# Substitutions in a nanobody against a YdhG-like protein

The target is a bacterial YdhG-like domain-containing protein: MNPSQDKIESIDAYISQFPLDIQLILKKLRKVIKEAAPESSEKISYQMPTFVLNGNLVHFAAQKKHIGFYPTPSAIIAFEEALKDYKTSKGAIQFPFDKPIPYELVREIVLFRVAENKLK

The starting nanobody, numbered sequentially along its chain: QVQLQESGGGLVQAGGSLRLSCAASGRTFRLIYMGWFRQAPGKEREFVATVSLLTDKIVYADFVKGRFTLSRDNAKNMVYLQMNSLKPEDTAVYYCGASVKYRYDPTRGIYDYWGQGTQVTVSS

Here is the predicted structure of the unmutated complex.
């Protein structure tokens, strides 16, 4: 049997394990991130989709009722006004599935992370 | 941790032009906006123009539309304000501001760092 179906090693394989409506959300999130960070590469890290550009850039994961988005604490601090209506922790943001995913905000956050990683 | 230095102010006749510069130095890698505000004697500081360093989107105050142009040089962390067709009403101290915070409305003057200002005086 194909070992890659038992072990998640790509963002494609990660996304394929979810219901179709969630897959559409995850595919759009991936596209928005890649458009904002076209020089980034993809991997699985911490069992999550991960984008890399001069180090880890952002991660995301699908949870039961939300997307977990992981842009690092610096981004959460910088975007605190825009994030006031979302649940956040030190390095994580929750985007509930029962509300529109704020893809343009995600784009801005990724652009911030790209600039941060390139200039360090 | 960020220092801002304005330059380019001075005295000019009405209808003239000036070019203001603002250099950012220090830990500039988290800056999101850089912009210009001004304050005339006896008035509140008011928004002139700002640029997102993430998207390059520029916003101008209504009163400067068509007369002032904001531009930037990413390599040098510089923003410029080209001021044309100057009027005596443009007389003010012009301040450069920079922010490490994203705002839905960056025209509100909630900026984290400010320069000391440069005087612009437009004589009639």

Nothing here has been measured; both the structures and the outcomes are computer predictions.

## L54V

In the binder's CDR2, Leu54 rests against the target's Leu111 and Phe112. Does shortening it to valine make the complex less stable?

Yes, the complex is predicted to be far less stable than with the starting design. The mutant has no reliable modelled position on the target, so its contacts are uncertain. Leucine's reach may matter at this hydrophobic patch.

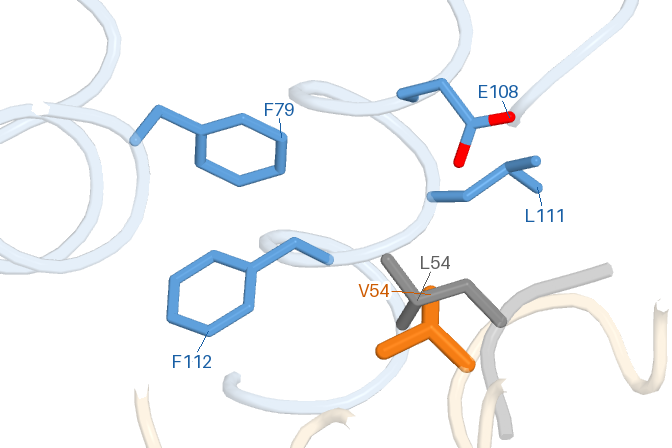
L54V beside target Leu111 and Phe112, with the old side chain gray, the new one orange and target residues blue. Only one of the repeated predictions is pictured each time, with dashes for its possible hydrogen bonds; the text counts only contacts that most of the models share.

## L54I

Isoleucine matches the size of binder Leu54, which touches target Leu111 and Phe112, but branches closer to the backbone. Is the L54I mutant a stronger binder?

No, it is predicted to be much weaker, and it too cannot be placed with confidence. Shape appears to matter as well as hydrophobicity, and Leu54 stays.

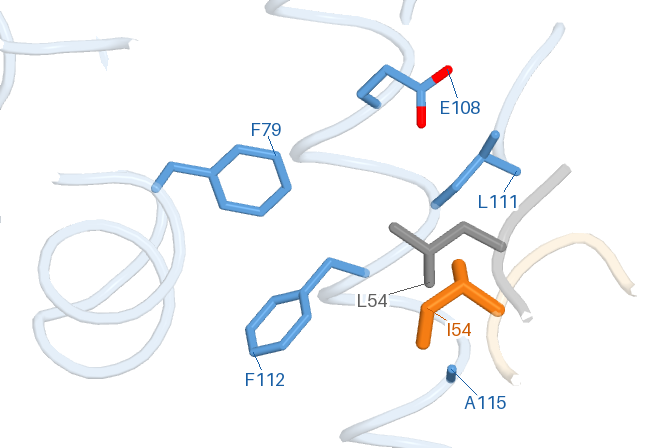
L54I with target Phe79, Leu111, Phe112 and Ala115.

## Y102F

Tyr102, in the binder's CDR3, lies against target Phe79, Ala82 and Glu108, and its backbone hydrogen-bonds to that of Ala78. Does removing its hydroxyl with Y102F help, hurt or make no difference?

It helps predicted binding, and this mutant becomes the best design so far. Phe102 makes the same contacts, so they do not explain the gain. Perhaps the hydroxyl is costly to bury.

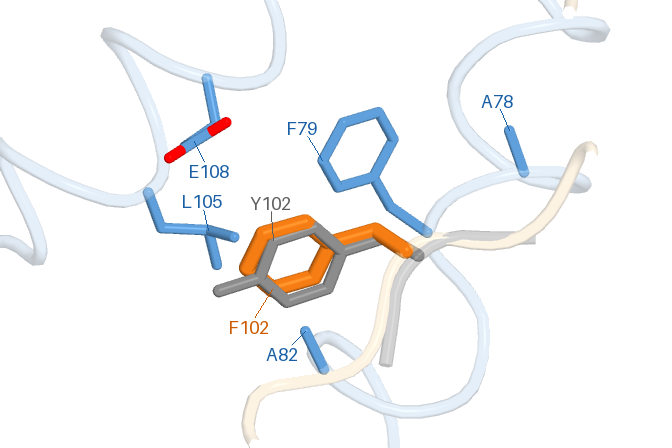
Y102F among target Ala78, Phe79, Ala82 and Glu108.

## F102W

Tryptophan puts a larger ring system where binder Phe102 meets target Ala78, Phe79, Ala82 and Glu108. Could F102W cost the binder some of its grip?

No, the modelled grip tightens, and Trp102 is carried forward. It keeps the Ala78 backbone bond and the packing with Phe79 and Ala82, and now hydrogen-bonds to Glu108. The likely advantage is that indole offers both a broad hydrophobic face and an NH donor.

Elsewhere, binder Thr55 comes against target Glu108, while binder Tyr104 trades its contact with target Ala82 for a backbone hydrogen bond to Glu81.

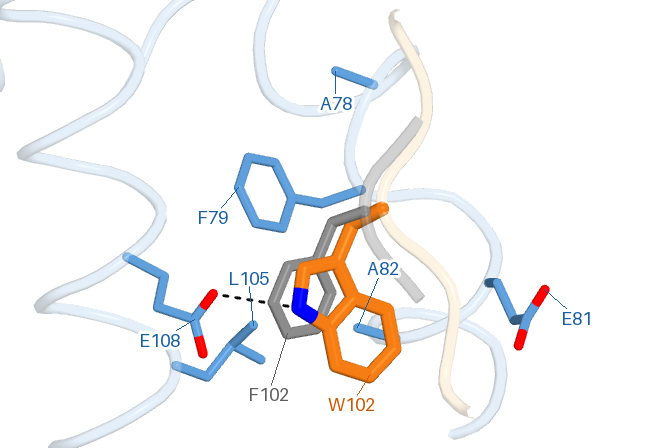
F102W with target Ala78, Phe79, Glu81, Ala82 and Glu108.

## I32Y

Ile32, in the binder's CDR1, touches the rings of target Phe79 and Phe112. Would giving it a ring of its own with I32Y make the binder better?

Probably not; predicted binding looks far worse, and no dependable arrangement of the complex emerges. Tyrosine may be too bulky or too polar for this spot. Ile32 is retained.

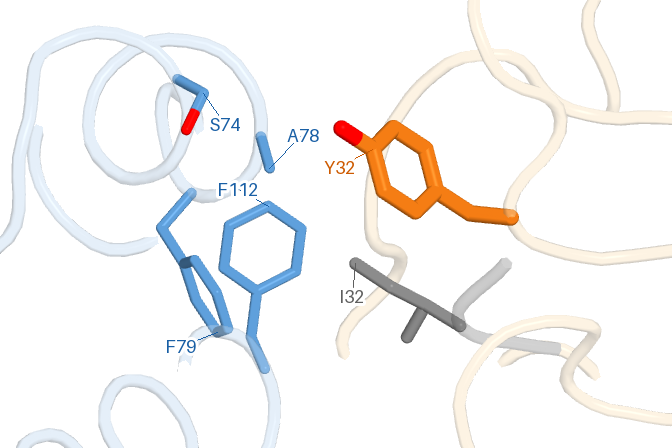
I32Y near target Ser74, Ala78, Phe79 and Phe112.

## T55P

Binder Thr55, in CDR2, leans on target Glu108. Should you expect proline here to leave binding intact, or change it?

Expect a change for the worse, so Thr55 stays. Pro55 makes no consistent contact, and binder Leu54 loses target Phe112. Binder Ser52 gains a hydrogen bond to target Glu108, and binder Leu53 meets target Leu111 and Phe112. Proline's constrained backbone probably reshapes the loop at a cost these new contacts do not repay.

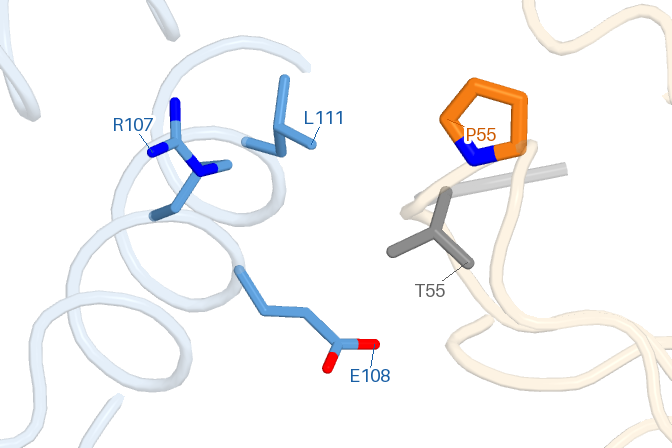
T55P beside target Arg107, Glu108 and Leu111.

## K101W

In the best design so far, Lys101 of CDR3 lies along target Ile77 and Ala78. Does replacing it with tryptophan make the association less stable?

Yes, computed stability falls sharply, and the substitution is dropped. With no trustworthy placement of the mutant, the cause is uncertain, but a wide, rigid ring may not fit where a flexible chain does.

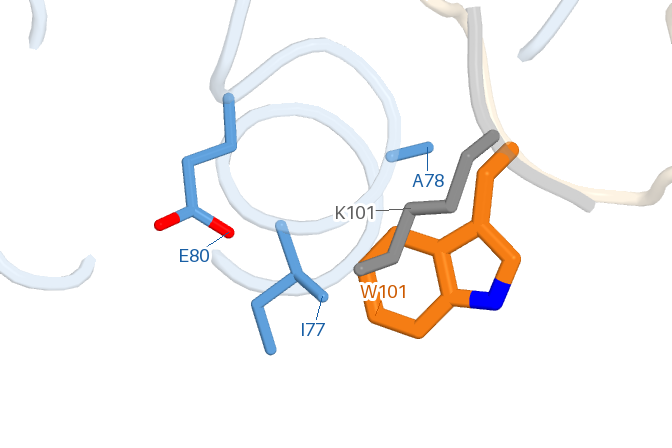
K101W with target Ile77, Ala78 and Glu80.

## K101R

Arginine preserves the positive charge of binder Lys101, which contacts target Ile77 and Ala78. Is the K101R mutant a stronger binder?

No, it is predicted to bind about as well, and lysine remains. Arg101 only grazes Ala78, which suggests that close packing at this position contributes little.

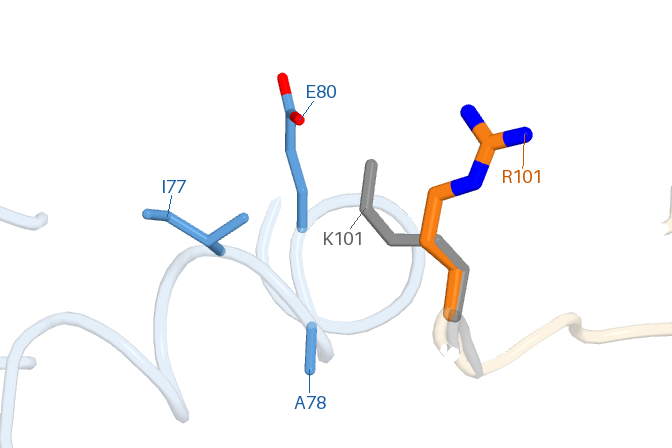
K101R with target Ile77, Ala78 and Glu80.

## R30P

Arg30, in the binder's CDR1, presses against target Phe112 and Glu116 and forms a salt bridge with the latter. How would you rate R30P: helpful, harmful or neutral?

Helpful, according to the prediction, so Pro30 joins Trp102 in the best design so far. The salt bridge is gone, but proline nestles against target Phe112, Ala115, Glu116 and Leu119. Its compact ring probably suits this helix surface and may also steady the loop.

Binder Trp102 adds a contact with target Glu81. The gain comes even though binder Phe29 leaves target Glu116 and Leu119, and binder Ile32 leaves target Phe79.

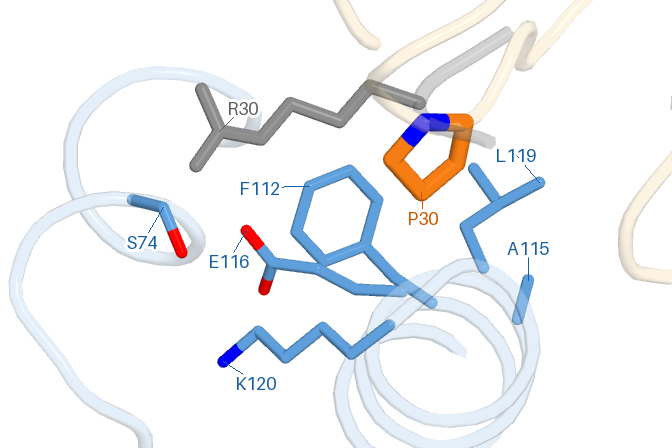
R30P near target Phe112, Ala115, Glu116 and Leu119.

## P30F

Phenylalanine has more hydrophobic surface than binder Pro30, which sits against target Phe112, Ala115, Glu116 and Leu119. Could P30F loosen the binder's hold?

Yes, the predicted hold loosens greatly, and Pro30 is kept. Phe30 still touches Phe112 and Glu116 but misses Ala115 and Leu119. Binder Phe29 regains target Leu119, while binder Trp102 loses target Glu81. Proline's benefit thus seems to come from shape or stiffness more than hydrophobicity alone.

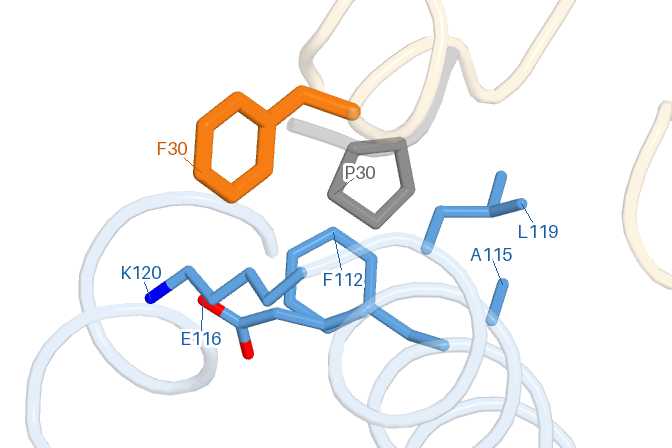
P30F near target Phe112, Ala115, Glu116 and Leu119.

## T28L

Binder Thr28, in CDR1, only brushes target Leu119. Would a larger, nonpolar leucine make the binder better?

Probably not; modelled binding looks unchanged, and threonine stays. Leu28 has the same glancing contact, apparently too far out to add useful packing.

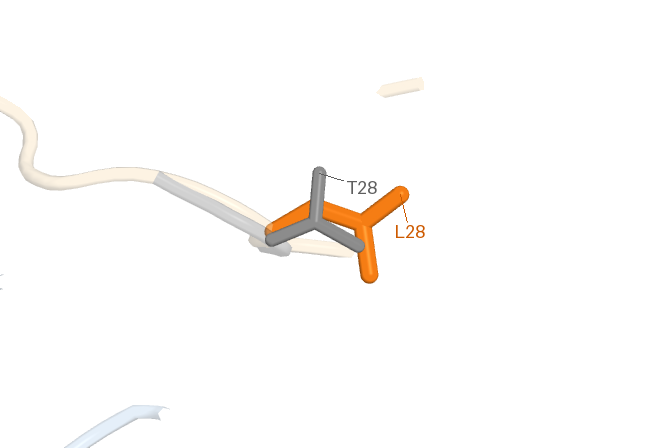
T28L, with no target residue near enough to draw.

## L54S

L54S puts a small, polar serine where binder Leu54 covers target Leu111 and Phe112. Should you expect binding to stay intact, or change?

Expect it to become far worse, so Leu54 is retained. Ser54 touches Leu111 but loses Phe112, probably leaving the hydrophobic patch poorly covered. Binder Ile32 regains target Phe79, which is not enough to compensate.

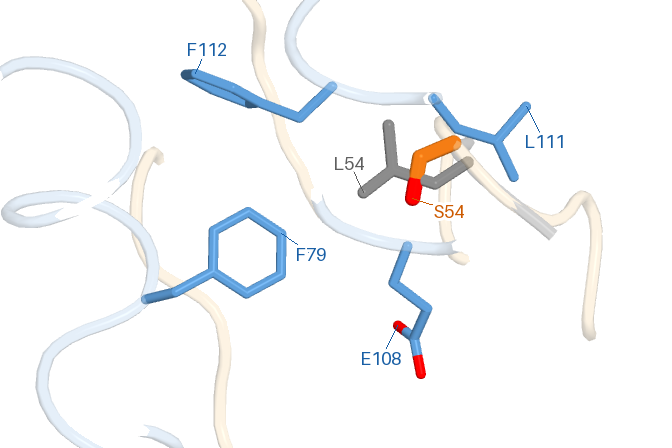
L54S with target Phe79, Glu108, Leu111 and Phe112.

## L54V alongside Pro30 and Trp102

Valine again replaces binder Leu54 at target Leu111 and Phe112, now in a design carrying Pro30 and Trp102. Does it make this complex less stable?

Yes, predicted stability drops, and leucine stays. This time the mutant can be placed, with Val54 touching target Glu108, Leu111 and Phe112. Those contacts alone do not explain the loss; the shorter, beta-branched side chain may meet its partners less snugly.

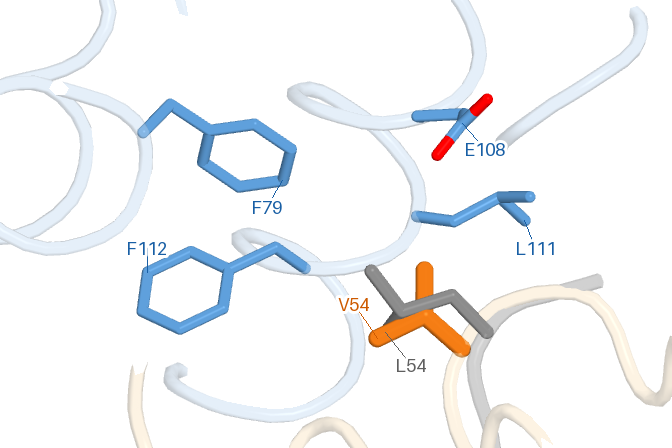
L54V with target Phe79, Glu108, Leu111 and Phe112.

## Y104H

Tyr104, in the binder's CDR3, makes a backbone hydrogen bond to target Glu81. Is the Y104H mutant a stronger binder?

No, its computed binding is about the same, and the substitution is not adopted. His104 keeps that bond, as might be expected of an interaction made through the backbone.

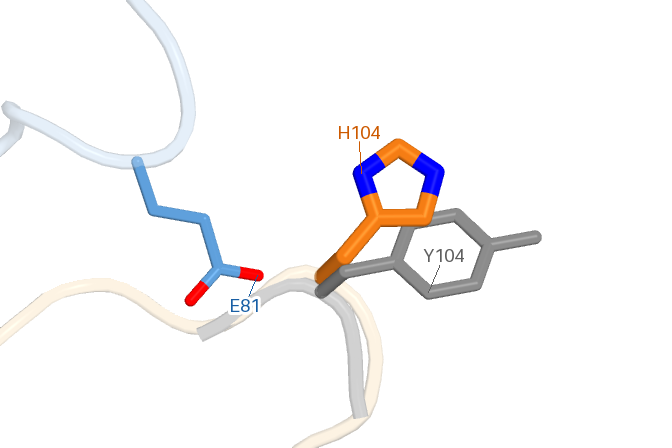
Y104H beside target Glu81.

## K101L

In the best design so far, Lys101 touches target Ile77 and Ala78 and also forms a salt bridge with Glu80. Does an uncharged leucine help, hurt or make no difference?

It makes little difference to predicted binding, and Lys101 remains. Leu101 keeps only the Ala78 contact, so the salt bridge appears dispensable.

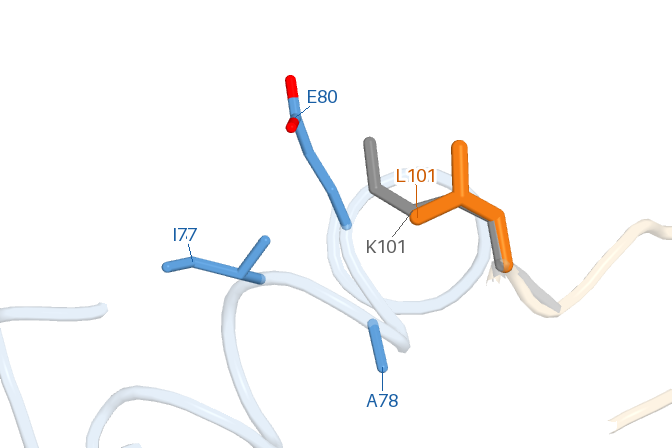
K101L with target Ile77, Ala78 and Glu80.

## T28H

Histidine brings a polar ring in place of binder Thr28, which scarcely reaches target Leu119. Could T28H cost the binder some grip?

No, the predicted grip stays as before, and Thr28 is kept. His28 also just skims Leu119, consistent with a position at the edge of the interface.

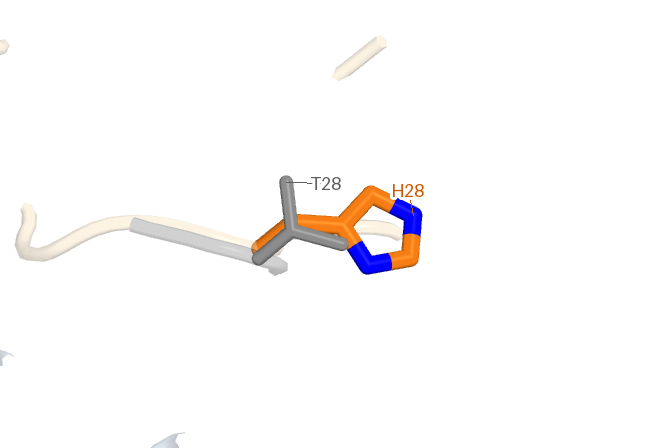
T28H, with no target residue close enough to show.

## What this target wants from a binder

The best design overall carries R30P and Y102W, the latter reached by way of phenylalanine. It is predicted to bind far better than the starting nanobody, through a confidently modelled interface.

Its sequence: QVQLQESGGGLVQAGGSLRLSCAASGRTFPLIYMGWFRQAPGKEREFVATVSLLTDKIVYADFVKGRFTLSRDNAKNMVYLQMNSLKPEDTAVYYCGASVKWRYDPTRGIYDYWGQGTQVTVSS

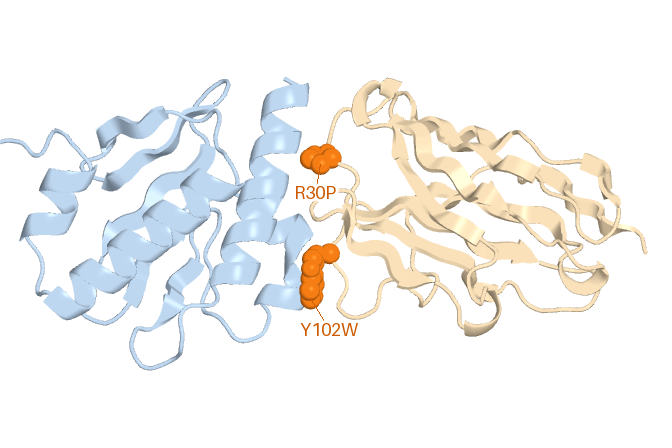
The whole final complex, with the target pale blue, the binder pale orange and the substituted side chains, Pro30 and Trp102, as orange spheres.

The predictions favor closely fitting, largely nonpolar side chains against the target's helices. At binder position 102, tryptophan does best of the aromatics tried, packing against target Phe79, Glu81 and Ala82 while hydrogen-bonding to Glu108 and the Ala78 backbone. Around target Phe112, they favor a compact proline at binder position 30, isoleucine over tyrosine at 32, and leucine at 54, which also covers target Leu111. Threonine is preferred to proline at 55, beside target Glu108.

Binder positions 28 and 104 tolerate the substitutions tried, and 101 accepts lysine, arginine or leucine. The salt bridges to target Glu80 and Glu116 appear unnecessary, while the one from binder Arg103 to target Glu81 is untested.

The predictions argue against bulky aromatics at binder positions 30, 32 and 101, and against smaller or beta-branched replacements for Leu54.